# Side-chain replacements in a minibinder against azo2183

The target is the nucleotide-binding protein azo2183 from Azoarcus sp., or possibly one domain of it.

Target sequence: MPSFDITSEVDEPSLRNSVDVANSKIAGRHDFKGTSANVELKEKLMTLYGDSDFQLDQMKAILLPEMTKKKVDVRCLEYGDVQKVSGNKVKQEVKVRVGVDQDLAKKIVKLLKDSKLKVQAAIQGDAVRVSGAKRDVLQEAIALVKKQITDFPLQFGNFRD

Its site comprises the helical residues Phe54, Asp57, Ala61, Pro65, Thr68, Val74 and Arg75, together with Lys71 in a loop. The binder has 63 residues and faces this surface mainly with its second and third helices.

Starting binder sequence: QEEEFYRLFEEAAKDLSGAERRQAKIIFELFLRAVRHGASRAPQRDLFEAFVEFAEAFRELNQ

Backbone model:
């Protein structure tokens, strides 16, 4: 039976490279000189350090284009609150969300069920598997999910016959 | 005025796909936040130039 998977993946080397290039650009700018501006990446958590909320925004304006250049979709990012740290400086945790969480997976399953498309959708860990008798209907399912889920990056792959 | 800035966004992002365009808007909102905060023209210009660079990055990926 034809099938595909709905996933949300982040290439870890590309993410690391994006952060490294961003930090190099930050270090080279005179307006960041002598400040705490730095992006720390530990697994799937970025921590932005800066001297002010505005400086954090300036750093994002460097970081996010670098992520895009490396094909890391910035919609995966979840921004925490800006926190004060010692020396009147600030930090902000930015989580890199990976996988289709249970709430989004249930939303996708319900979306496909309500559509009356001749497909079956099953939650498999952090992915959703969609199956059906015809490839044309699977393509309609992809189009529907793309149209309705716009605030989080999804990939459609692992096509099987 | 914010409406004029949205017209500039539309011009810079006109050839972007839906997903690329949504990402570009995230960067554009950083610029709008600087404007609303009353930042001087130099920081505002830096943030707008970052948005333009961001849009160009998508075009490079589509080459």
């Amino acid at each position: 039976m034809p099938s595909f998977d709905i996933t949300s993946e982040v290439d870890e080397p590309s993410l690391r490279n994006s952060v490294d290039v961003a930090n190099s650009k930050i270090a080279g700018r005179h307006d960041f000189k002598g400040t705490s501006a730095n992006v720390e990446l530990k697994e799937k958590l970025m921590t932005l350090y800066g001297d002010s909320d505005f400086q954090l925004d300036q750093m994002k304006a460097i970081l996010l284009p670098e992520m895009t250049k490396k094909k890391v979709d910035v919609r995966c990012l979840e921004y925490g609150d800006v926190q004060k740290v010692s020396g009147n400086k600030v930090k902000q945790e930015v989580k890199v969300r990976v996988g289709v969480d249970q709430d989004l997976a249930k939303k996708i399953v319900k979306l496909l069920k309500d559509s009356k498309l001749k497909v079956q959708a099953a939650i498999q860990g952090d992915a959703v598997r969609v199956s059906g008798a015809k490839r044309d209907v699977l393509q309609e399912a992809i189009a529907l999910v793309k149209k309705q889920i716009t605030d989080f990056p999804l990939q459609f792959g692992n096509f099987r016959d | 005025q914010e409406e004029e800035f949205y017209r500039l966004f539309e011009e810079a992002a006109k050839d972007l796909s839906g997903a690329e365009r949504r990402q570009a808007k995230i960067i554009f909102e950083l610029f709008l936040r600087a404007v609303r905060h009353g930042a001087s023209r130099a920081p505002q210009r830096d943030l707008f130039e970052a948005f333009v660079e961001f849009a160009e990055a998508f075009r490079e990926l589509n080459q």

All structures and effects on binding described here come from computation, not experiment. Every replacement is in the binder, and each mutant is built on the running best, initially the starting design.

1. After replacement of leucine 47 with valine, the binder shows a predicted gain in affinity. Leu47, in helix 3, only grazes target Gln58 and Ala61, and the shorter valine has no lasting contact. Elsewhere, binder His37 takes over from Ala39 against target Phe54, and binder Ala57 leaves target Lys69. The benefit may therefore come from a small resettling of the interface. This mutant becomes the running best.

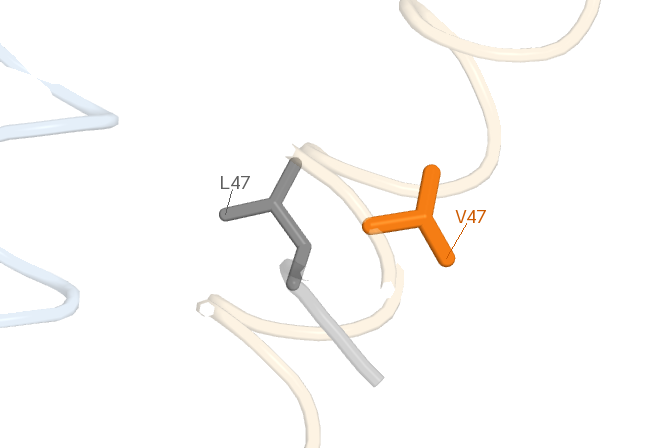
Leucine 47 to valine, with the old binder overlaid on the new model; close-ups show old side chains gray, new ones orange and target residues blue, though none is near enough here. Throughout, dashed lines are the polar contacts of just the one model drawn; the text goes by what most predictions agree on, which may be fewer bonds.

2. Changing glycine 18 and arginine 41 both to proline makes the binder bind far worse in the prediction. Neither position holds the target before or after. The binder shifts, however, and its Ile26, Ile27 and Arg33 lose target Val74, Pro65 and Asp57, respectively. Proline restricts the backbone and lacks an amide hydrogen, so it may disturb either helix.

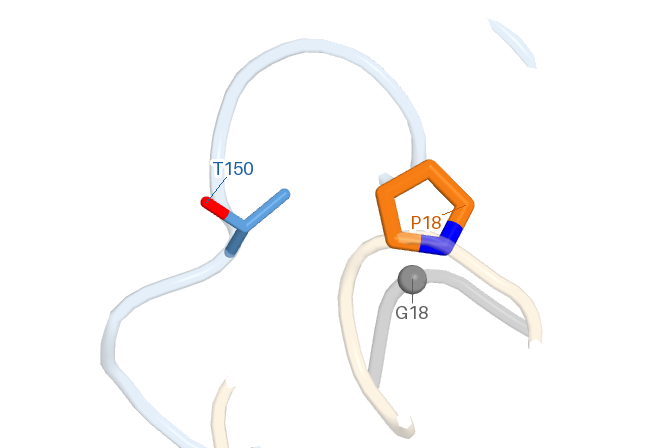
Glycine 18 to proline, with target Thr150.

3. With aspartate 46 changed to histidine and alanine 50 to asparagine, predicted affinity falls steeply. Asp46 forms a salt bridge with target Arg29, whereas histidine merely rests against it. Asn50 gains contact with target Ala61 and Ile62, including a hydrogen bond to the Ala61 backbone. These additions evidently do not compensate, perhaps because polar groups are costly to bury.

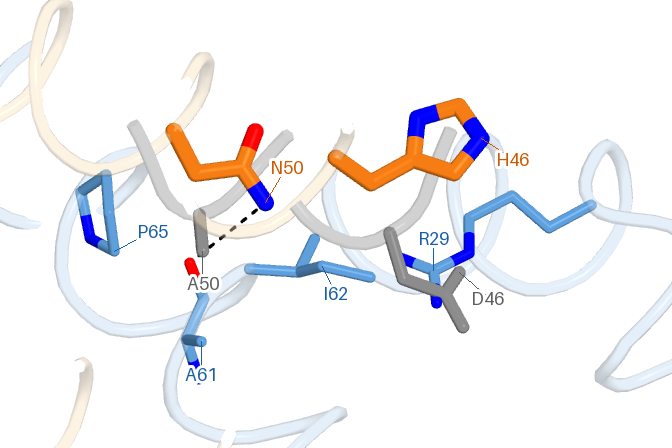
Aspartate 46 to histidine and alanine 50 to asparagine, old binder overlaid, with target Arg29, Ala61, Ile62 and Pro65.

4. After aspartate 15 to glycine and arginine 22 to glutamine, the binder is expected to lose affinity. Loop position 15 has no stable contact either way. Arg22, in helix 2, lies against target Thr150 and Asp151, while glutamine only brushes Arg75 and Thr150. The binder also moves, separating its Ile26 from target Val74. Either the shorter side chain or a looser loop could be responsible.

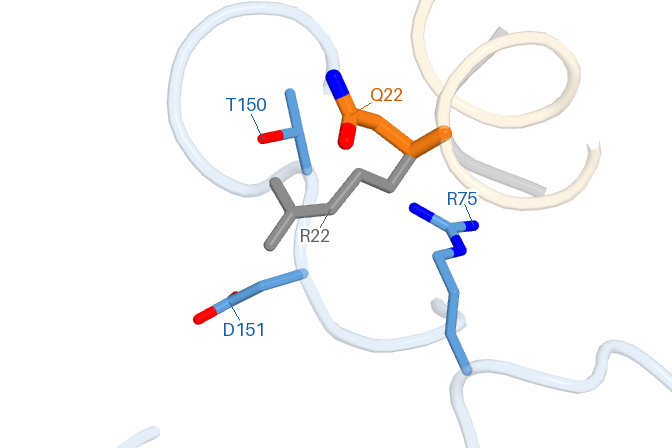
Arginine 22 to glutamine, with target Arg75, Thr150 and Asp151.

5. Arginine 22 to methionine and glutamate 60 to leucine together weaken modelled binding. Methionine keeps target Thr150 but trades Asp151 for Arg75, and Leu60 forfeits a salt bridge to target Lys71. Binder Leu30 also moves from target Leu64 to Asp57, which binder Arg33 releases. The missing charge pair is one plausible cause.

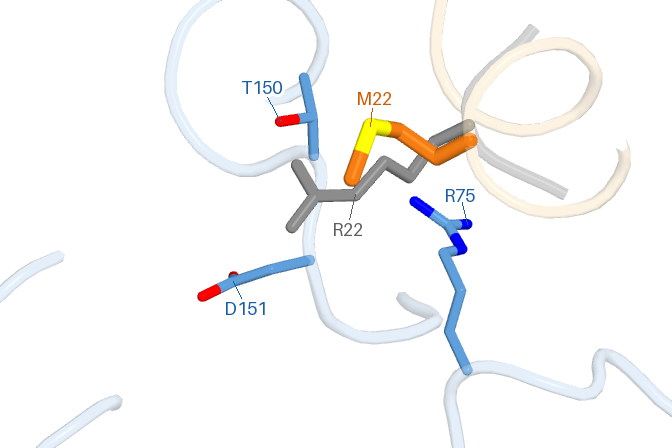
Arginine 22 to methionine, with target Arg75, Thr150 and Asp151.

6. With isoleucine 26 changed to lysine and glutamate 60 to leucine, predicted affinity drops sharply, and the binder cannot be placed reliably. Leu60 still allowed a placement in mutant 5, so suspicion falls on Lys26, which puts a charge where isoleucine covered the nonpolar target Val74.

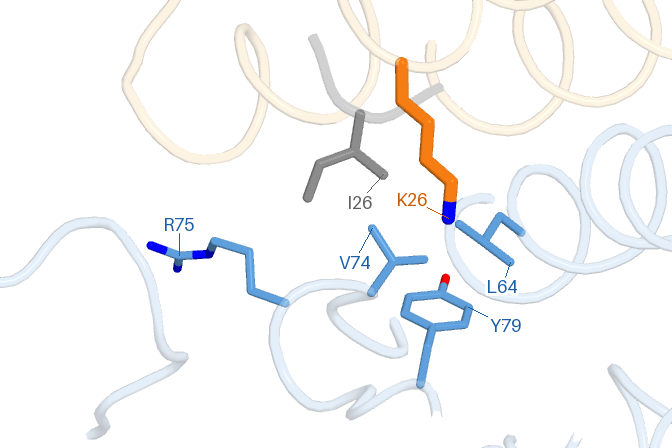
Isoleucine 26 to lysine, overlaid on the earlier complex, with target Leu64, Val74, Arg75 and Tyr79.

7. After glutamine 23 to arginine and glutamate 53 to glutamine, the binder shows a large predicted loss, with no trustworthy binding geometry. Gln23 normally hydrogen-bonds to target Asp73 and touches Val74 and Arg75, while Glu53 forms salt bridges with target Lys25 and Lys69. Added positive charge near Arg75 and lost negative charge between the lysines could both hurt.

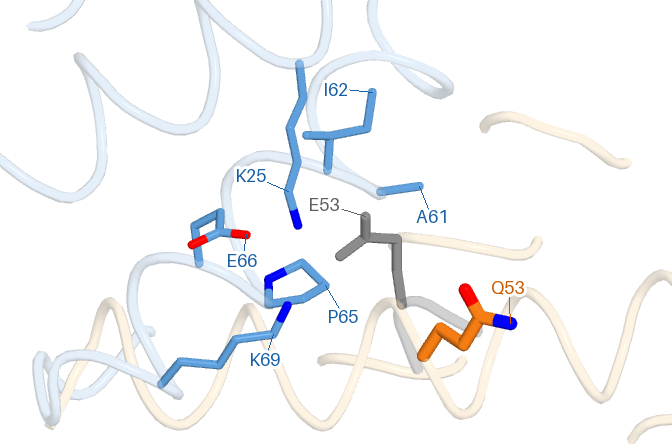
Glutamate 53 to glutamine, overlaid on the earlier complex, with target Lys25, Pro65, Glu66 and Lys69 among the residues drawn.

8. Arginine 22 to lysine with glutamate 56 to serine makes the binder bind worse by computation. Lysine keeps the charge and hydrogen-bonds to target Thr150, but loses Asp151. Serine cannot maintain the salt bridge from Glu56 to target Lys69. Binder Ala39 regains target Phe54, apparently too little to offset these losses.

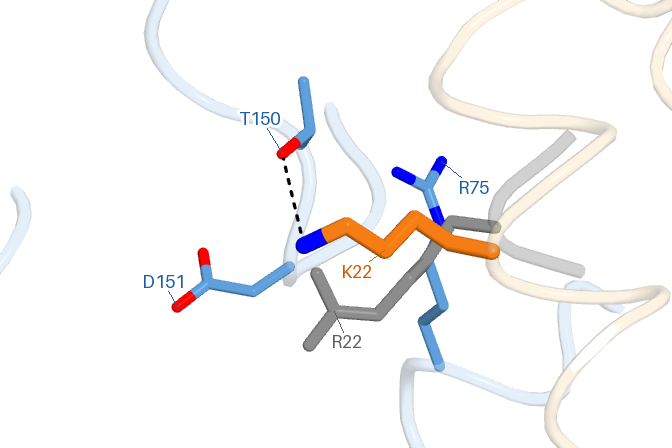
Arginine 22 to lysine, with target Arg75, Thr150 and Asp151.

9. With leucine 30 changed to methionine and leucine 61 to alanine, expected affinity falls greatly, and the model finds no dependable arrangement. Leu30 had nestled against target Lys60, Ala61 and Leu64, and Leu61 against Thr68. Methionine is more flexible and alanine much smaller, so either could loosen the nonpolar fit.

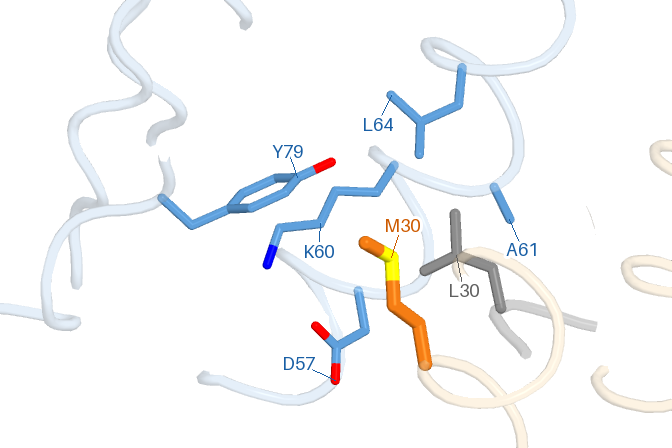
Leucine 30 to methionine, with target Asp57, Lys60, Ala61, Leu64 and Tyr79.

10. After aspartate 46 to histidine alone, the binder shows a predicted loss of affinity. Histidine only skims target Arg29 and Asp31. The salt bridge to Arg29 thus seems worth more than relief from repulsion by Asp31. The loss is smaller than in mutant 3, suggesting that Asn50 added to the damage there.

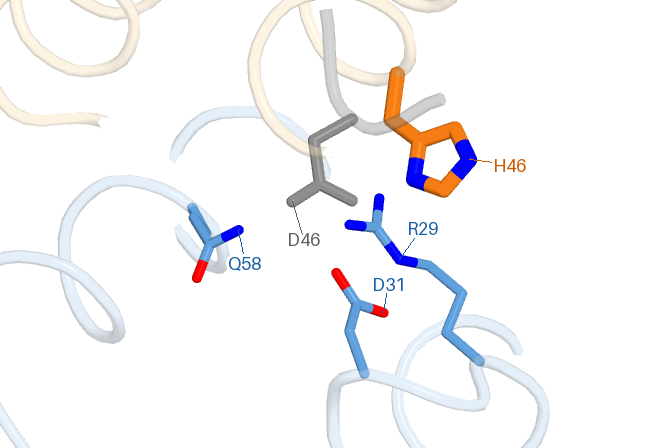
Aspartate 46 to histidine, with target Arg29, Asp31 and Gln58.

11. Arginine 22 to leucine and histidine 37 to tyrosine make predicted binding weaker. Tyrosine meets target Phe54 as histidine did, adding no partner. Leucine retains target Thr150 but loses Asp151, as did the earlier replacements of Arg22. Arginine's reach may matter, although a second change always clouds the comparison.

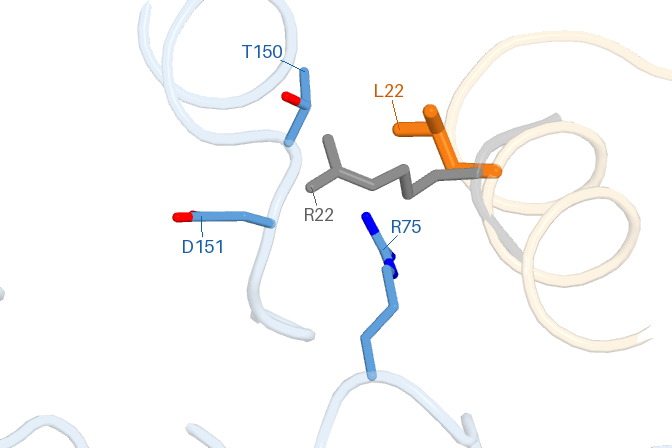
Arginine 22 to leucine, with target Arg75, Thr150 and Asp151.

12. With alanine 34 changed to leucine and proline 43 to glutamine, predicted affinity rises. Neither old residue holds the target in the running best. Leu34 now reaches from helix 2 to target Phe54, Asp57 and Gln58, while Gln43 just brushes Phe54. Binder Phe31 gains target Ala61, and binder Leu30 exchanges Leu64 for Asp57. Leucine plausibly fills a gap, though removing a helical proline may also help. Both replacements are carried forward.

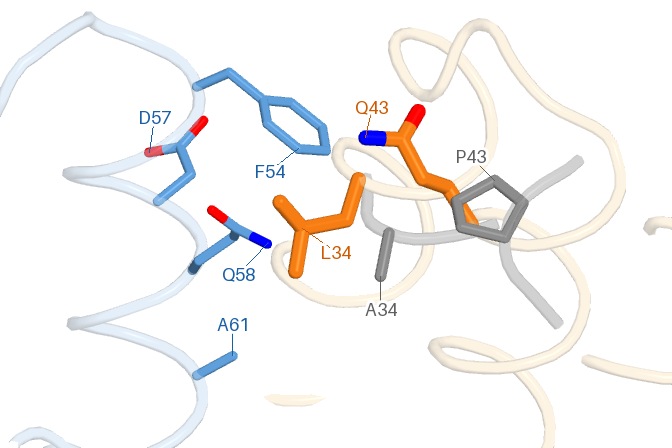
Alanine 34 to leucine and proline 43 to glutamine, with target Phe54, Asp57, Gln58 and Ala61.

13. After histidine 37 to glutamate and alanine 50 to asparagine, predicted affinity is about level with the running best. Glu37 preserves contact with target Phe54 but brings a like charge near Asp57. Asn50 now hydrogen-bonds to target Arg29. The effects may cancel or both be small, and neither replacement is kept.

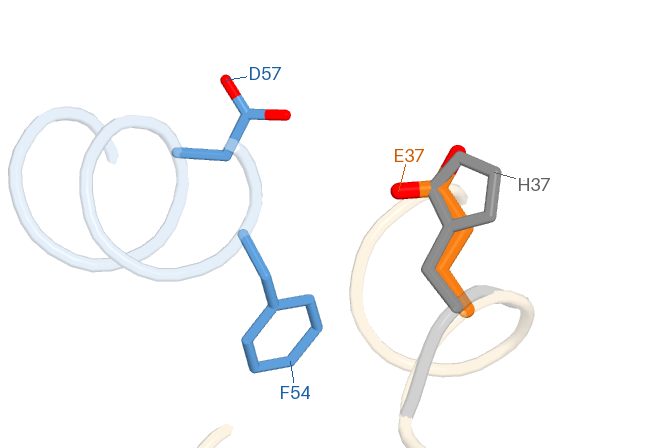
Histidine 37 to glutamate, with target Phe54 and Asp57.

14. Alanine 19 to tryptophan with isoleucine 26 to arginine makes modelled binding far worse and leaves the binder's position uncertain. Ala19 lies at the fringe of target Arg75, where tryptophan may be too bulky. As in mutant 6, a positive side chain replaces the isoleucine on target Val74, strengthening the inference that this spot needs a nonpolar partner.

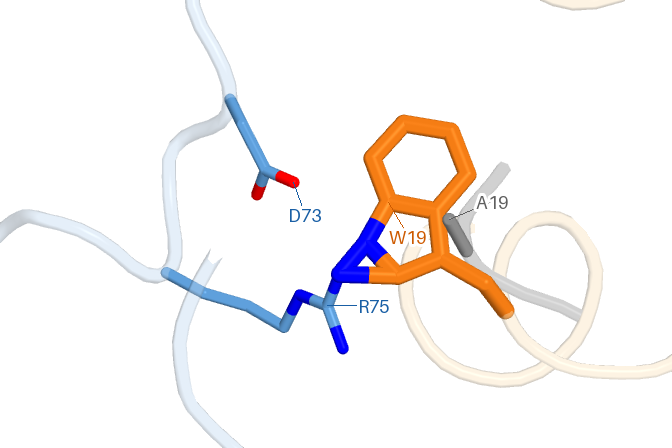
Alanine 19 to tryptophan, with target Asp73 and Arg75.

15. With arginine 22 changed to isoleucine and leucine 34 to phenylalanine, predicted affinity falls heavily. Ile22 still touches target Thr150, and Phe34 keeps target Phe54, Asp57 and Gln58. Binder Asp46 comes near the like-charged target Asp31. The contacts hardly explain so large a loss, though the rigid ring may fit less well than leucine.

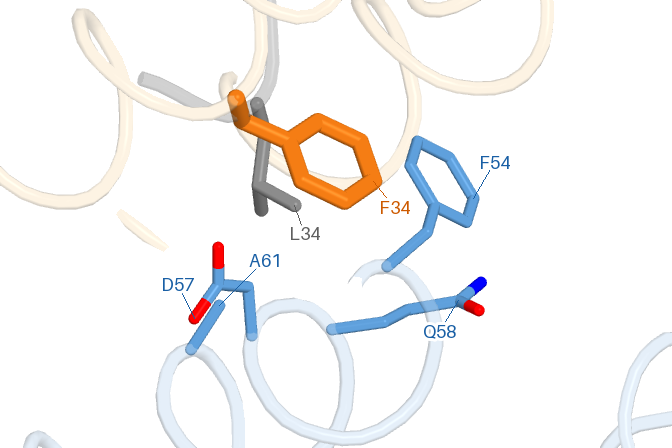
Leucine 34 to phenylalanine, with target Phe54, Asp57, Gln58 and Ala61.

16. After histidine 37 to glutamate and phenylalanine 58 to leucine, the binder shows a predicted gain over the running best. Glu37 keeps only a glancing contact with target Phe54, and Leu58 gives up the contact Phe58 made with target Thr68. The contacts do not account for the gain, and neither replacement is tested alone. Both are carried forward.

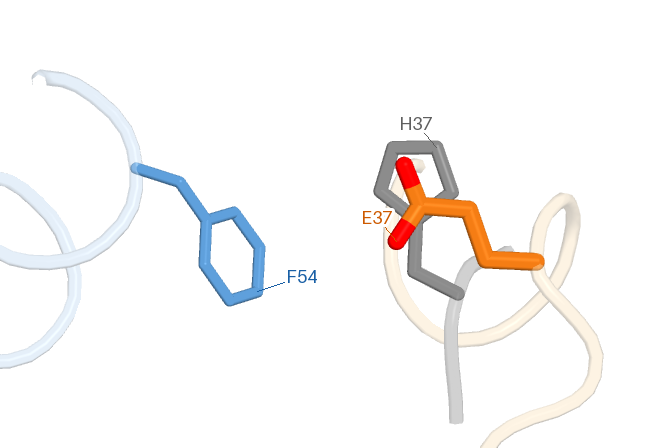
Histidine 37 to glutamate, old binder overlaid, with target Phe54.

17. Glycine 18 to proline, on its own, makes the binder bind far worse in the model. Position 18 again stays clear of the target, yet the binder shifts. Its Ala19, Gln23 and Glu53 gain target Thr150, Arg75 and Lys69, respectively, without rescuing it. A backbone effect in helix 2 is likely and could also explain mutant 2.

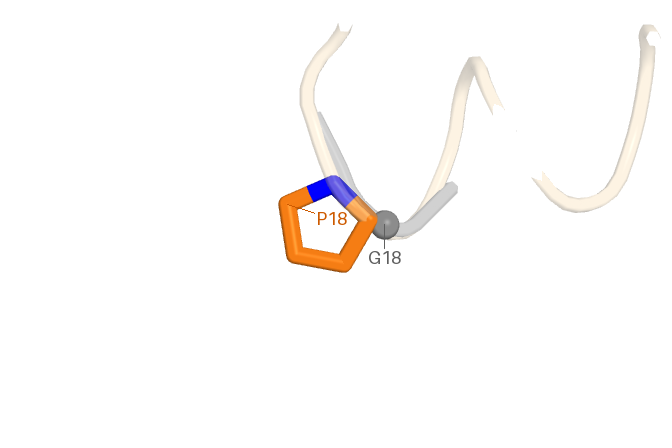
Glycine 18 to proline, old binder overlaid, with no target residue near enough to draw.

The best design overall is mutant 16, which carries Leu34, Glu37, Gln43, Val47 and Leu58. It is predicted to bind far better than the starting design, and its interface is modelled with confidence.

Final binder sequence: QEEEFYRLFEEAAKDLSGAERRQAKIIFELFLRLVREGASRAQQRDVFEAFVEFAEALRELNQ

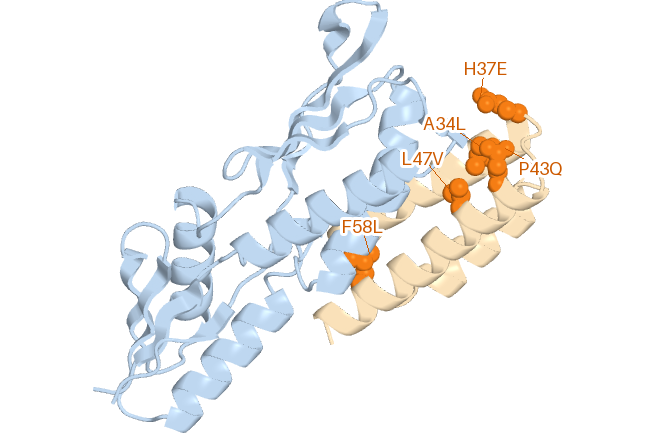
The final complex, with the target pale blue, the binder pale orange and side chains that differ from the start as orange spheres.

For this target, the predictions favor a mostly nonpolar face built around helix 2. Binder Leu34 covers target Phe54, Leu30 meets Asp57 and Ala61, Ile27 and the binder's own Phe54 rest on Pro65, and Gln23 lies against Val74. Smaller aliphatic residues suit binder position 47 and, at least alongside Glu37, position 58.

Around this face, the predictions favor keeping the acids that pair with basic target residues in earlier models: Asp46 with Arg29 and, less certainly, Glu53, Glu56 and Glu60 with the lysines. They disfavor proline at binder position 18 and, on the evidence of double mutants, positive charge at 26, an aromatic ring at 34, and the replacements tried for Arg22.